Side-chain changes in a nanobody against a RelE/ParE family toxin

The target was a type II toxin-antitoxin system RelE/ParE family toxin from Bacillota.

Target sequence: MRYSVSVSDLAYEQYDKFLDYIYHTLLNPQAADSLMQDFDATIGILGMQAESFGYCKSEHLRKQGFHKIHFKRHRYLFVYRVKQDSVIVEGMYHELQDYENAIG

Starting nanobody sequence: EVQVVESGGGLVQPGGSLRLSCAASGFTNPGDYISYGWYRQAPGNQHERVAIIKSDDITSYPDSVKGRFTISRDNAKNTGYLQMNSLKSEDTAVYYCAAIDQGGSITYYWGQGTQVTVSS

A model of the two together, with the target as the first chain:
């Protein structure tokens, strides 16, 4: 089943900040381009099979239907929900962040 | 309702060319708010983005297709295109268009896919 995928303003701001850090602070345009590719690939996966990935660990987030999907190449993840035939990417986090306490 | 329909797939020999089309309709504010992306999936593989054109006409391609594939759009027709040249057997996949609404929250809408087969 095909899902439309919406990226929330927060998730896109988080993505943009990660790219900016890699490009302008770490001075690593190759890693930034690789992250852009990984972002786009992960969006594509969600459009096709969003219900195939696990929920967040926190019980209250799990009950609200929050899922997570890890990027394949980079240590990032999306936190998202599925509503009928739509996916809403609620946030993008580094795996080392305390992201389940940041989700509101 | 938003609809995205791909066309132009088919069977082609190595070294050949195909042009894919992506007709987008049902958007509230079409034209300059619509970006296009092309993705592909071969059996047993993850989806791979092969091209994106943003609303400001900036394009991006992965190294695997750079120089061979060209994405474009015609805003008057609400249609995106993918010109695929110098096709190789490894380009065999189902190709999906994403029409991307950037008039508010960024939203990706997918077509059903079109098969491209590169075979001798």
């Amino acid at each position: 089943m095909r899902y439309s995928v919406s990226v929330s303003d927060l998730a896109y701001e988080q993505y943009d900040k990660f790219l900016d850090y890699i490009y302008h602070t770490l001075l690593n345009p190759q890693a930034a381009d690789s992250l852009m590719q990984d972002f786009d690939a992960t969006i594509g996966i969600l459009g096709m099979q969003a219900e195939s990935f696990g929920y967040c660990k926190s019980e209250h987030l799990r009950k609200q239907g929050f899922h997570k999907i890890h990027f394949k190449r980079h240590r990032y993840l999306f936190v998202y929900r599925v509503k009928q035939d739509s996916v809403i990417v609620e946030g993008m986090y580094h795996e080392l962040q305390d992201y389940e306490n940041a989700i509101g | 309702e938003v609809q995205v329909v791909e066309s132009g797939g088919g069977l082609v020999q190595p070294g050949g060319s195909l042009r894919l089309s992506c007709a987008a309709s049902g958007f509230t504010n079409p034209g300059d708010y619509i970006s296009y992306g092309w993705y592909r999936q071969a059996p047993g593989n993850q989806h791979e983005r092969v091209a994106i054109i943003k609303s400001d006409d900036i394009t991006s391609y992965p190294d695997s297709v750079k120089g061979r594939f060209t994405i474009s759009r015609d805003n008057a027709k609400n249609t995106g295109y993918l010109q695929m040249n110098s096709l190789k057997s490894e380009d065999t996949a189902v190709y999906y268009c994403a029409a991307i609404d950037q008039g508010g929250s960024i939203t990706y809408y997918w077509g059903q896919g079109t098969q491209v087969t590169v075979s001798s």

All structures and changes in binding described here were computed, not measured.

The first mutant changed Tyr33 to Gly in the binder's CDR1 (numbering is sequential along each chain). The change seemed inconsequential for predicted binding. Neither residue made a lasting contact with the target, and the starting design remained the reference.

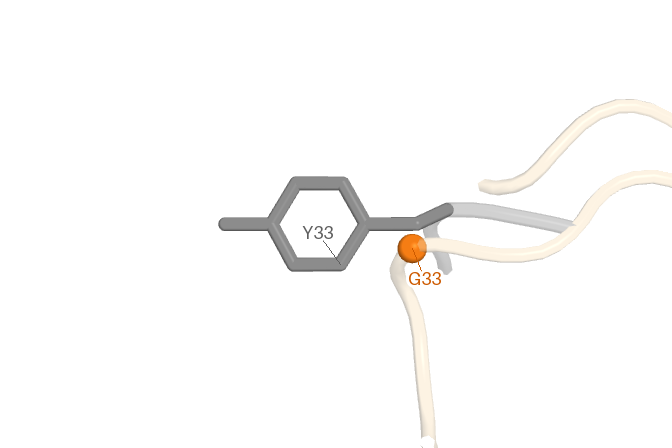
Tyr33 to Gly, with the old side chain gray and the new orange; target residues, blue in other close-ups, are too distant to appear. Throughout, dashed lines are the polar contacts of just the one model drawn; the discussion ignores those that don't recur across predictions.

In comparison to the reference, the binder carrying Tyr108 to Val in CDR3 showed a large loss of predicted affinity. Tyr108 had hydrogen-bonded, backbone to backbone, with target Val5 and rested against target Ile43. With the much shorter valine, the binder could not be placed reliably.

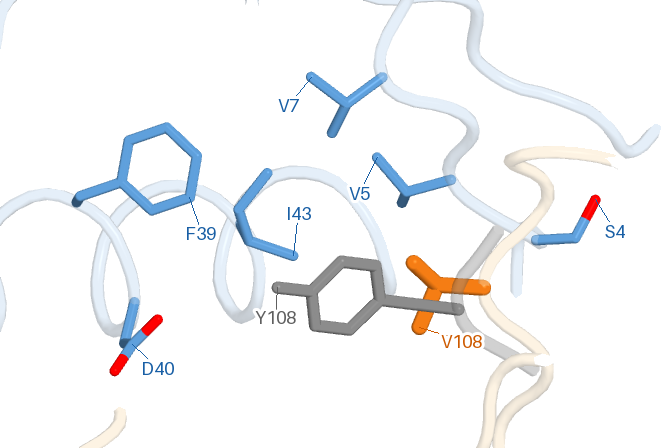
Tyr108 to Val, overlaid on the reference pose beside target Val5, Phe39, Asp40 and Ile43.

Ser105 to Thr, also in CDR3, was predicted to give a better binder. Serine had grazed target Val7 and Asp9, and threonine also brushed target Ser6, though such faint contacts hardly explained the gain. This mutant became the reference.

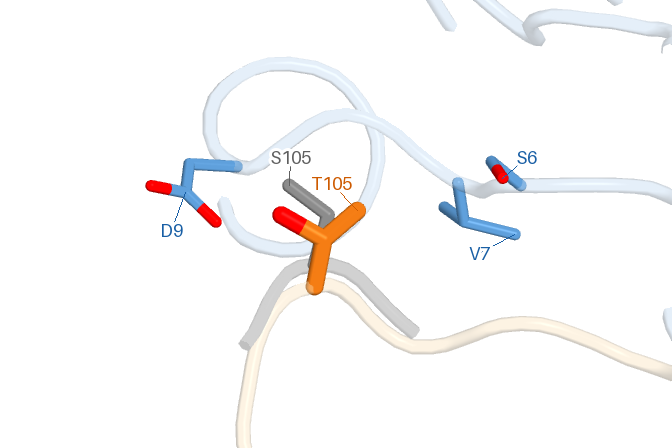
Ser105 to Thr, with target Ser6, Val7 and Asp9.

Asn29 to Ser in CDR1 and Tyr61 to Gln in CDR2 together appeared favorable to modelled binding. Position 29 stayed off the target, and either residue at 61 only skimmed target Gln37. Elsewhere, binder Ile52 settled against target Asp40, which lost its salt bridge to binder Arg49. Neither change could be credited alone, and both were carried forward.

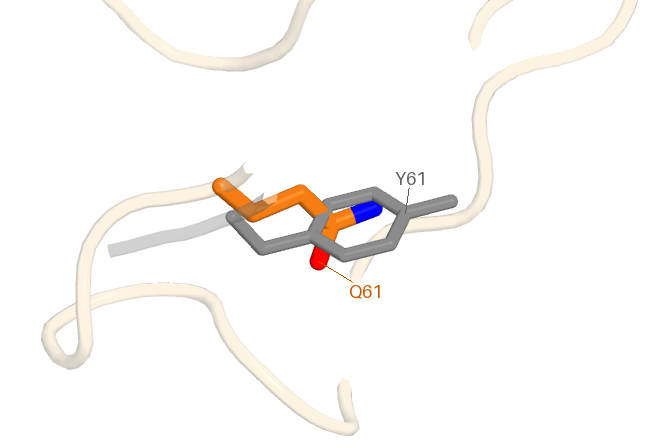
Tyr61 to Gln, with no target residue near enough to be drawn.

Relative to this new reference, Tyr108 to Trp lowered predicted affinity. Tryptophan kept the backbone bond to target Val5 and lay against target Val7, Phe39 and Ile43, but lacked the hydrogen bond that tyrosine now made to target Asp40. Binder Tyr39 also lost its bond to the Asp40 backbone and its contact with target Gly44, although the Arg49 salt bridge returned. The larger ring may have unsettled its neighbors, and tyrosine stayed.

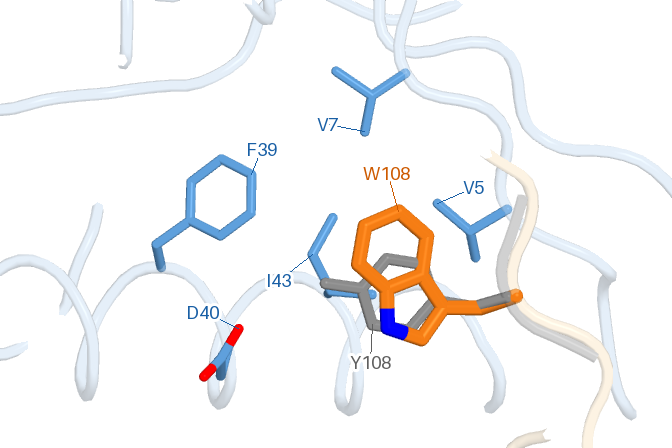
Tyr108 to Trp, with target Val5, Val7, Phe39, Asp40 and Ile43.

The CDR2 pair Ile58 to Ser and Gln61 to Tyr was computed to make a worse binder and was not kept. Position 58 had no stable contact either way, and restoring tyrosine removed only a glancing contact with target Gln37. The contacts left this loss largely unexplained.

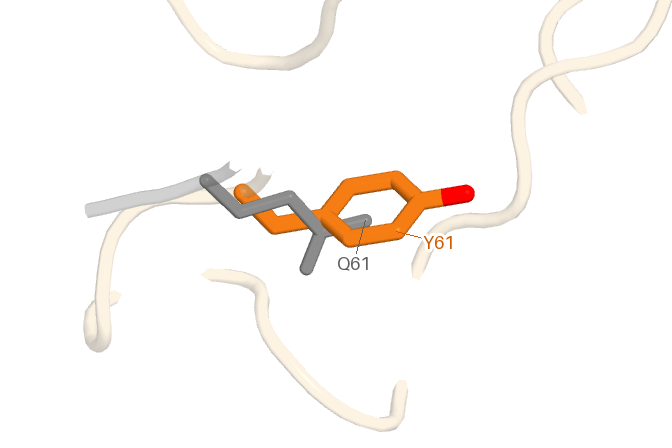
Gln61 to Tyr, with no target residue close enough to show.

Placed in the reference, Ile106 to Trp in CDR3 seemed highly unfavorable to predicted binding. Isoleucine had paired its backbone with target Val7 and leaned on Tyr12 in a target helix. The mutant yielded no dependable model of the complex, suggesting that the indole ring was too bulky for this site.

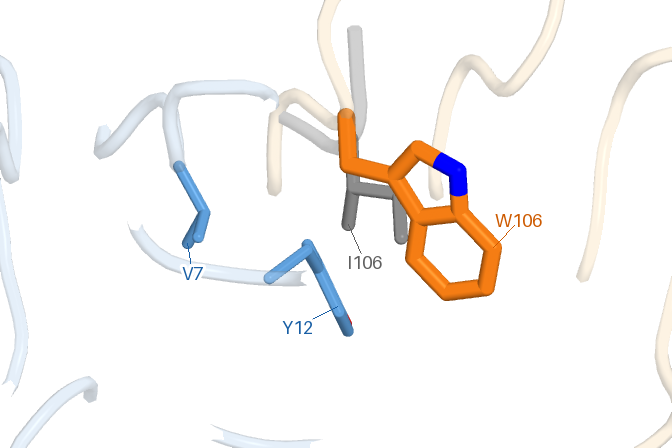
Ile106 to Trp, with target Val7 and Tyr12.

Compared with the reference, the binder carrying Ile106 to Leu gained predicted affinity. Leucine preserved the backbone bond and the Tyr12 contact while also nestling against target Val7 and Phe39. It branches one carbon farther from the backbone than isoleucine, which probably fitted the same volume better to this hydrophobic patch. Leu106 joined the reference.

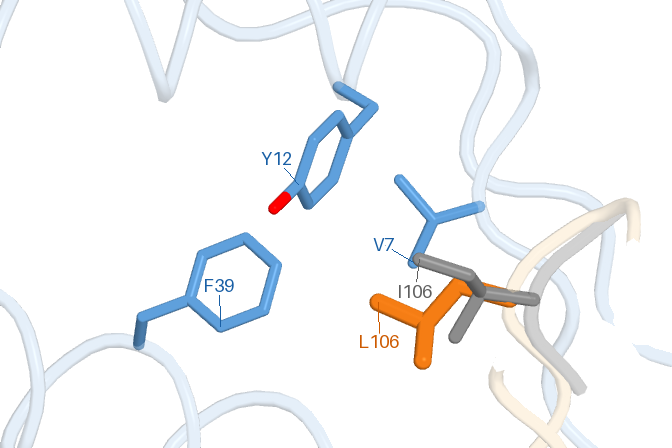
Ile106 to Leu, with target Val7, Tyr12 and Phe39.

Leu106 to Ile with Thr107 to Leu gave, by prediction, a much worse binder. Thr107 had touched and hydrogen-bonded to target Ser6, and the mutant had no trustworthy binding position. Because Ile106 had supported a complex earlier, suspicion fell mainly on Leu107, which has no hydroxyl to offer.

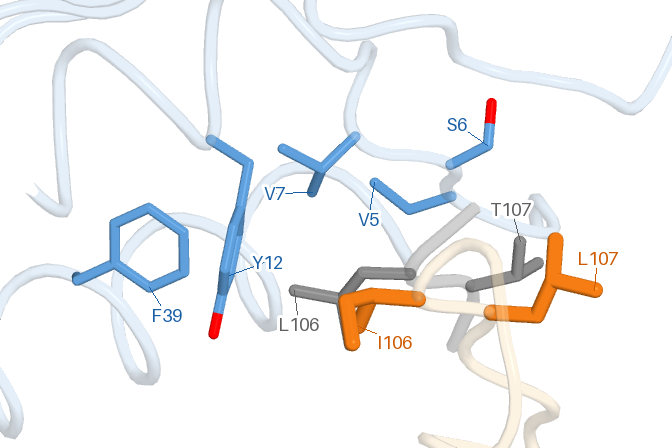
Leu106 to Ile and Thr107 to Leu, with target Val5, Ser6, Val7, Tyr12 and Phe39.

Ile52 to Leu in CDR2 and Tyr109 to Asn in CDR3 appeared strongly unfavorable to computed binding. Position 52 nearly lost touch with target Asp40, as did position 109 with target Ser4. Binder Arg49 traded its hold on target Gln37 for a salt bridge with Asp40. Poorer packing at either changed position could have been responsible, and both changes were dropped.

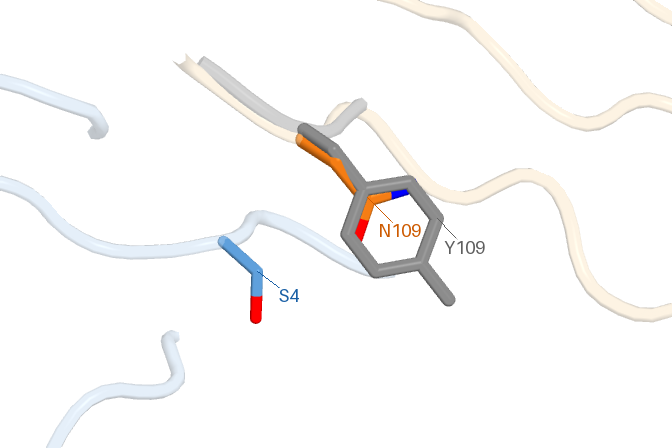
Tyr109 to Asn, with target Ser4.

Against the reference, the mutant with Tyr108 to Ile showed a steep fall in predicted affinity. Tyrosine had engaged target Val5, Asp40 and Ile43, whereas isoleucine, like valine, left the complex uncertain. The position seemed to need tyrosine's particular combination of ring size and polar tip.

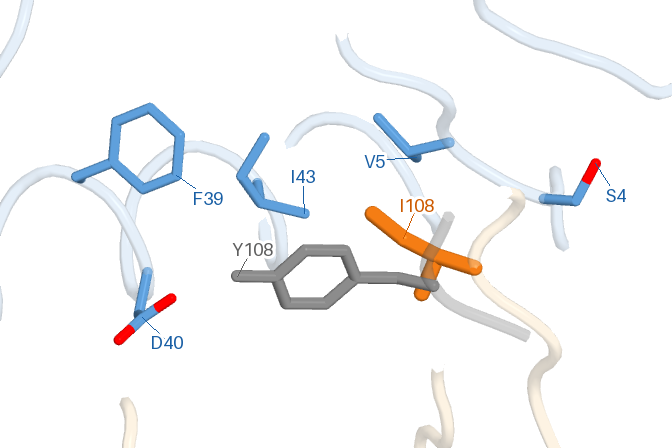
Tyr108 to Ile, overlaid on the reference pose beside target Val5, Phe39, Asp40 and Ile43.

Leu106 to Trp combined with Tyr109 to Ser was expected to make a far weaker binder. The old side chains had covered target Val7, Tyr12, Phe39 and Ser4, and no convincing complex emerged without them. Trp106 had already been damaging alone, so the cost of Ser109 remained unknown.

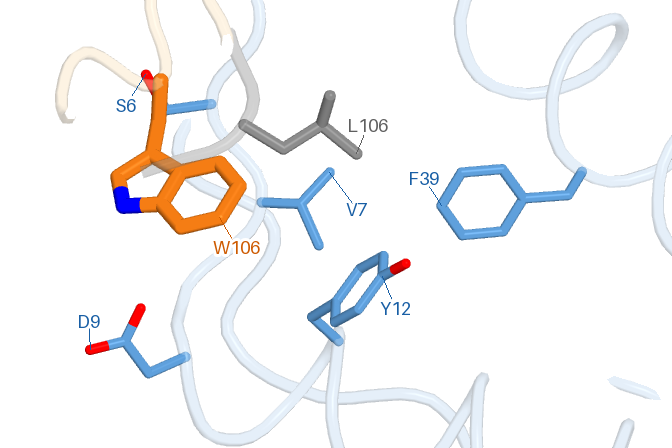
Leu106 to Trp, overlaid on the reference pose beside target Val7, Tyr12 and Phe39.

Leu106 to Thr seemed unfavorable to predicted binding. The backbone bond to target Val7 survived, but the packing against target Val7, Tyr12 and Phe39 disappeared, and binder His47 slipped off target Gly44. Threonine was probably too small and polar for the patch, and leucine stayed.

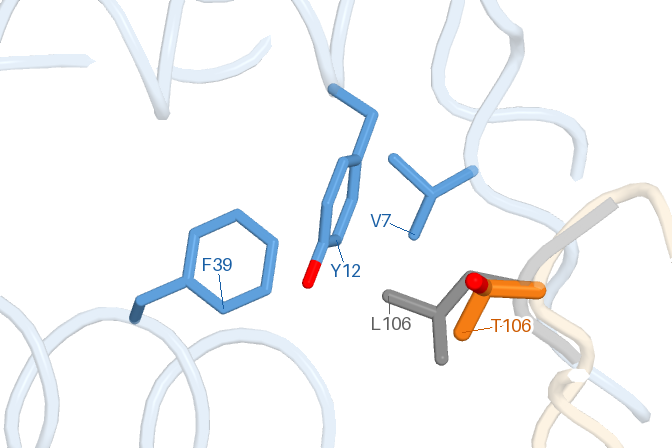
Leu106 to Thr, with target Val7, Tyr12 and Phe39.

In comparison to the reference, Thr107 to Trp brought a large loss of modelled affinity. Threonine had bonded to target Ser6, while the tryptophan mutant could not be positioned with any certainty. Together with the Leu107 mutant, this suggested that a small polar side chain suited the site better than a large hydrophobic one.

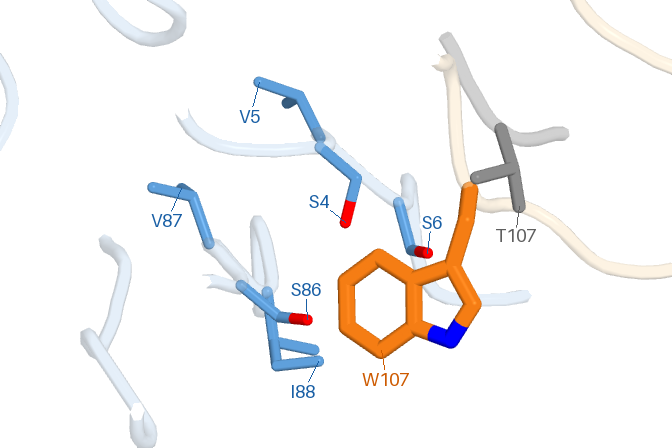
Thr107 to Trp, overlaid on the reference pose beside target Ser4, Ser6, Ser86 and Ile88.

Ser55 to Gly and Thr59 to Ile, both in CDR2, were predicted to make a better binder. Position 55 made no persistent contact before or after. Ile59, unlike threonine, lay against target Gln37, and neighboring binder Ser60 gained a hydrogen bond to target Asp33. The added contact along this helix plausibly helped, though neither change was tested alone. Both entered the reference.

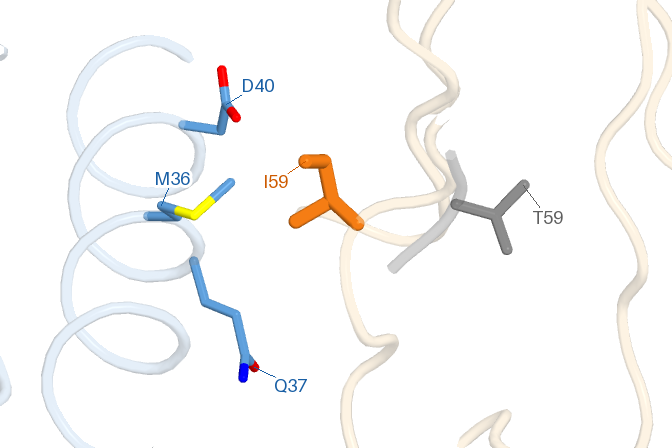
Thr59 to Ile, with target Met36, Gln37 and Asp40.

In that reference, Leu106 to Pro appeared unfavorable to computed binding. Proline retained the backbone bond to target Val7 and the contact with target Tyr12, but no longer pressed against Val7 or Phe39. Its compact ring presumably lacked leucine's reach, and it was not kept.

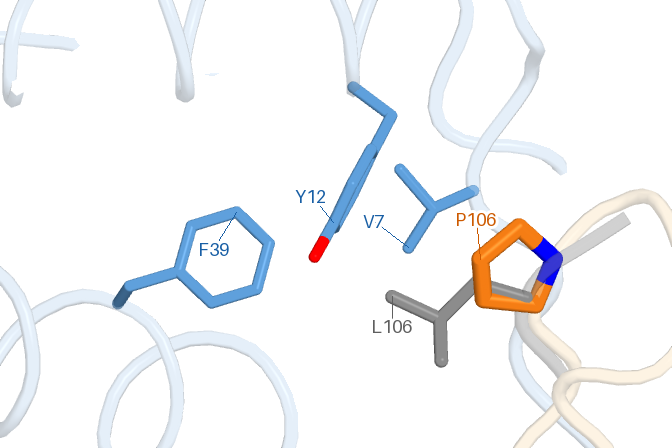
Leu106 to Pro, with target Val7, Tyr12 and Phe39.

The best design overall carried Asn29 to Ser, Ser55 to Gly, Thr59 to Ile, Tyr61 to Gln, Ser105 to Thr and Ile106 to Leu. It was predicted to bind far better than the start, and its interface was modelled with confidence.

Its sequence was: EVQVVESGGGLVQPGGSLRLSCAASGFTSPGDYISYGWYRQAPGNQHERVAIIKGDDIISQPDSVKGRFTISRDNAKNTGYLQMNSLKSEDTAVYYCAAIDQGGTLTYYWGQGTQVTVSS

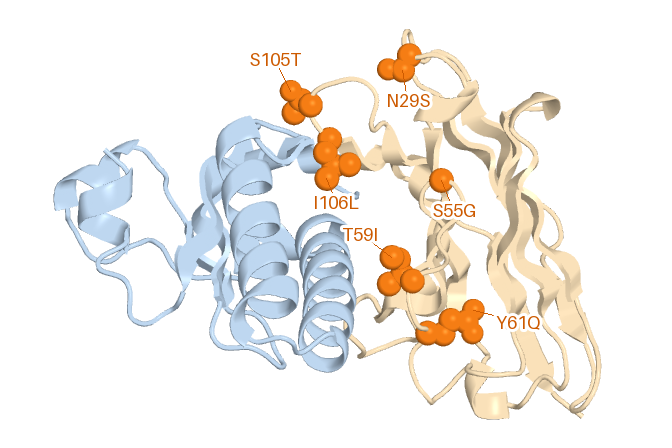
The whole final complex, with the target pale blue, the binder pale orange and the side chains that differ from the start as orange spheres.

The predictions favored a binder whose CDR3 ran along the target strand from Ser4 to Val7, held by backbone hydrogen bonds from positions 106 and 108. Position 106 did best with leucine, a medium-sized hydrophobic residue that reached target Val7, Tyr12 and Phe39. Position 107 favored a small hydrogen-bonding side chain facing target Ser6, and position 108 a tyrosine spanning target Asp40 and Ile43. Tyr109, against target Ser4, seemed worth keeping, although it was never changed alone.

The favored design also covered the target helix from Asp33 to Met48. Binder Ile52 and Ile59 supplied packing, while Arg49, Lys54 and Ser60 made polar bonds to target Gln37, Asp40 and Asp33, respectively. The binder's framework residues Tyr39, His47, Tyr96 and Trp110 lay along the same helix, but their preferences went untested.

The predictions disfavored tryptophan at 106, 107 or 108, shorter side chains at 106, and branched aliphatic residues at 108 and probably 107. Nor did a salt bridge from binder Arg49 to target Asp40 ensure improvement, since it returned in mutants predicted to bind worse. Side chains that fitted their sites appeared to matter more than added bulk.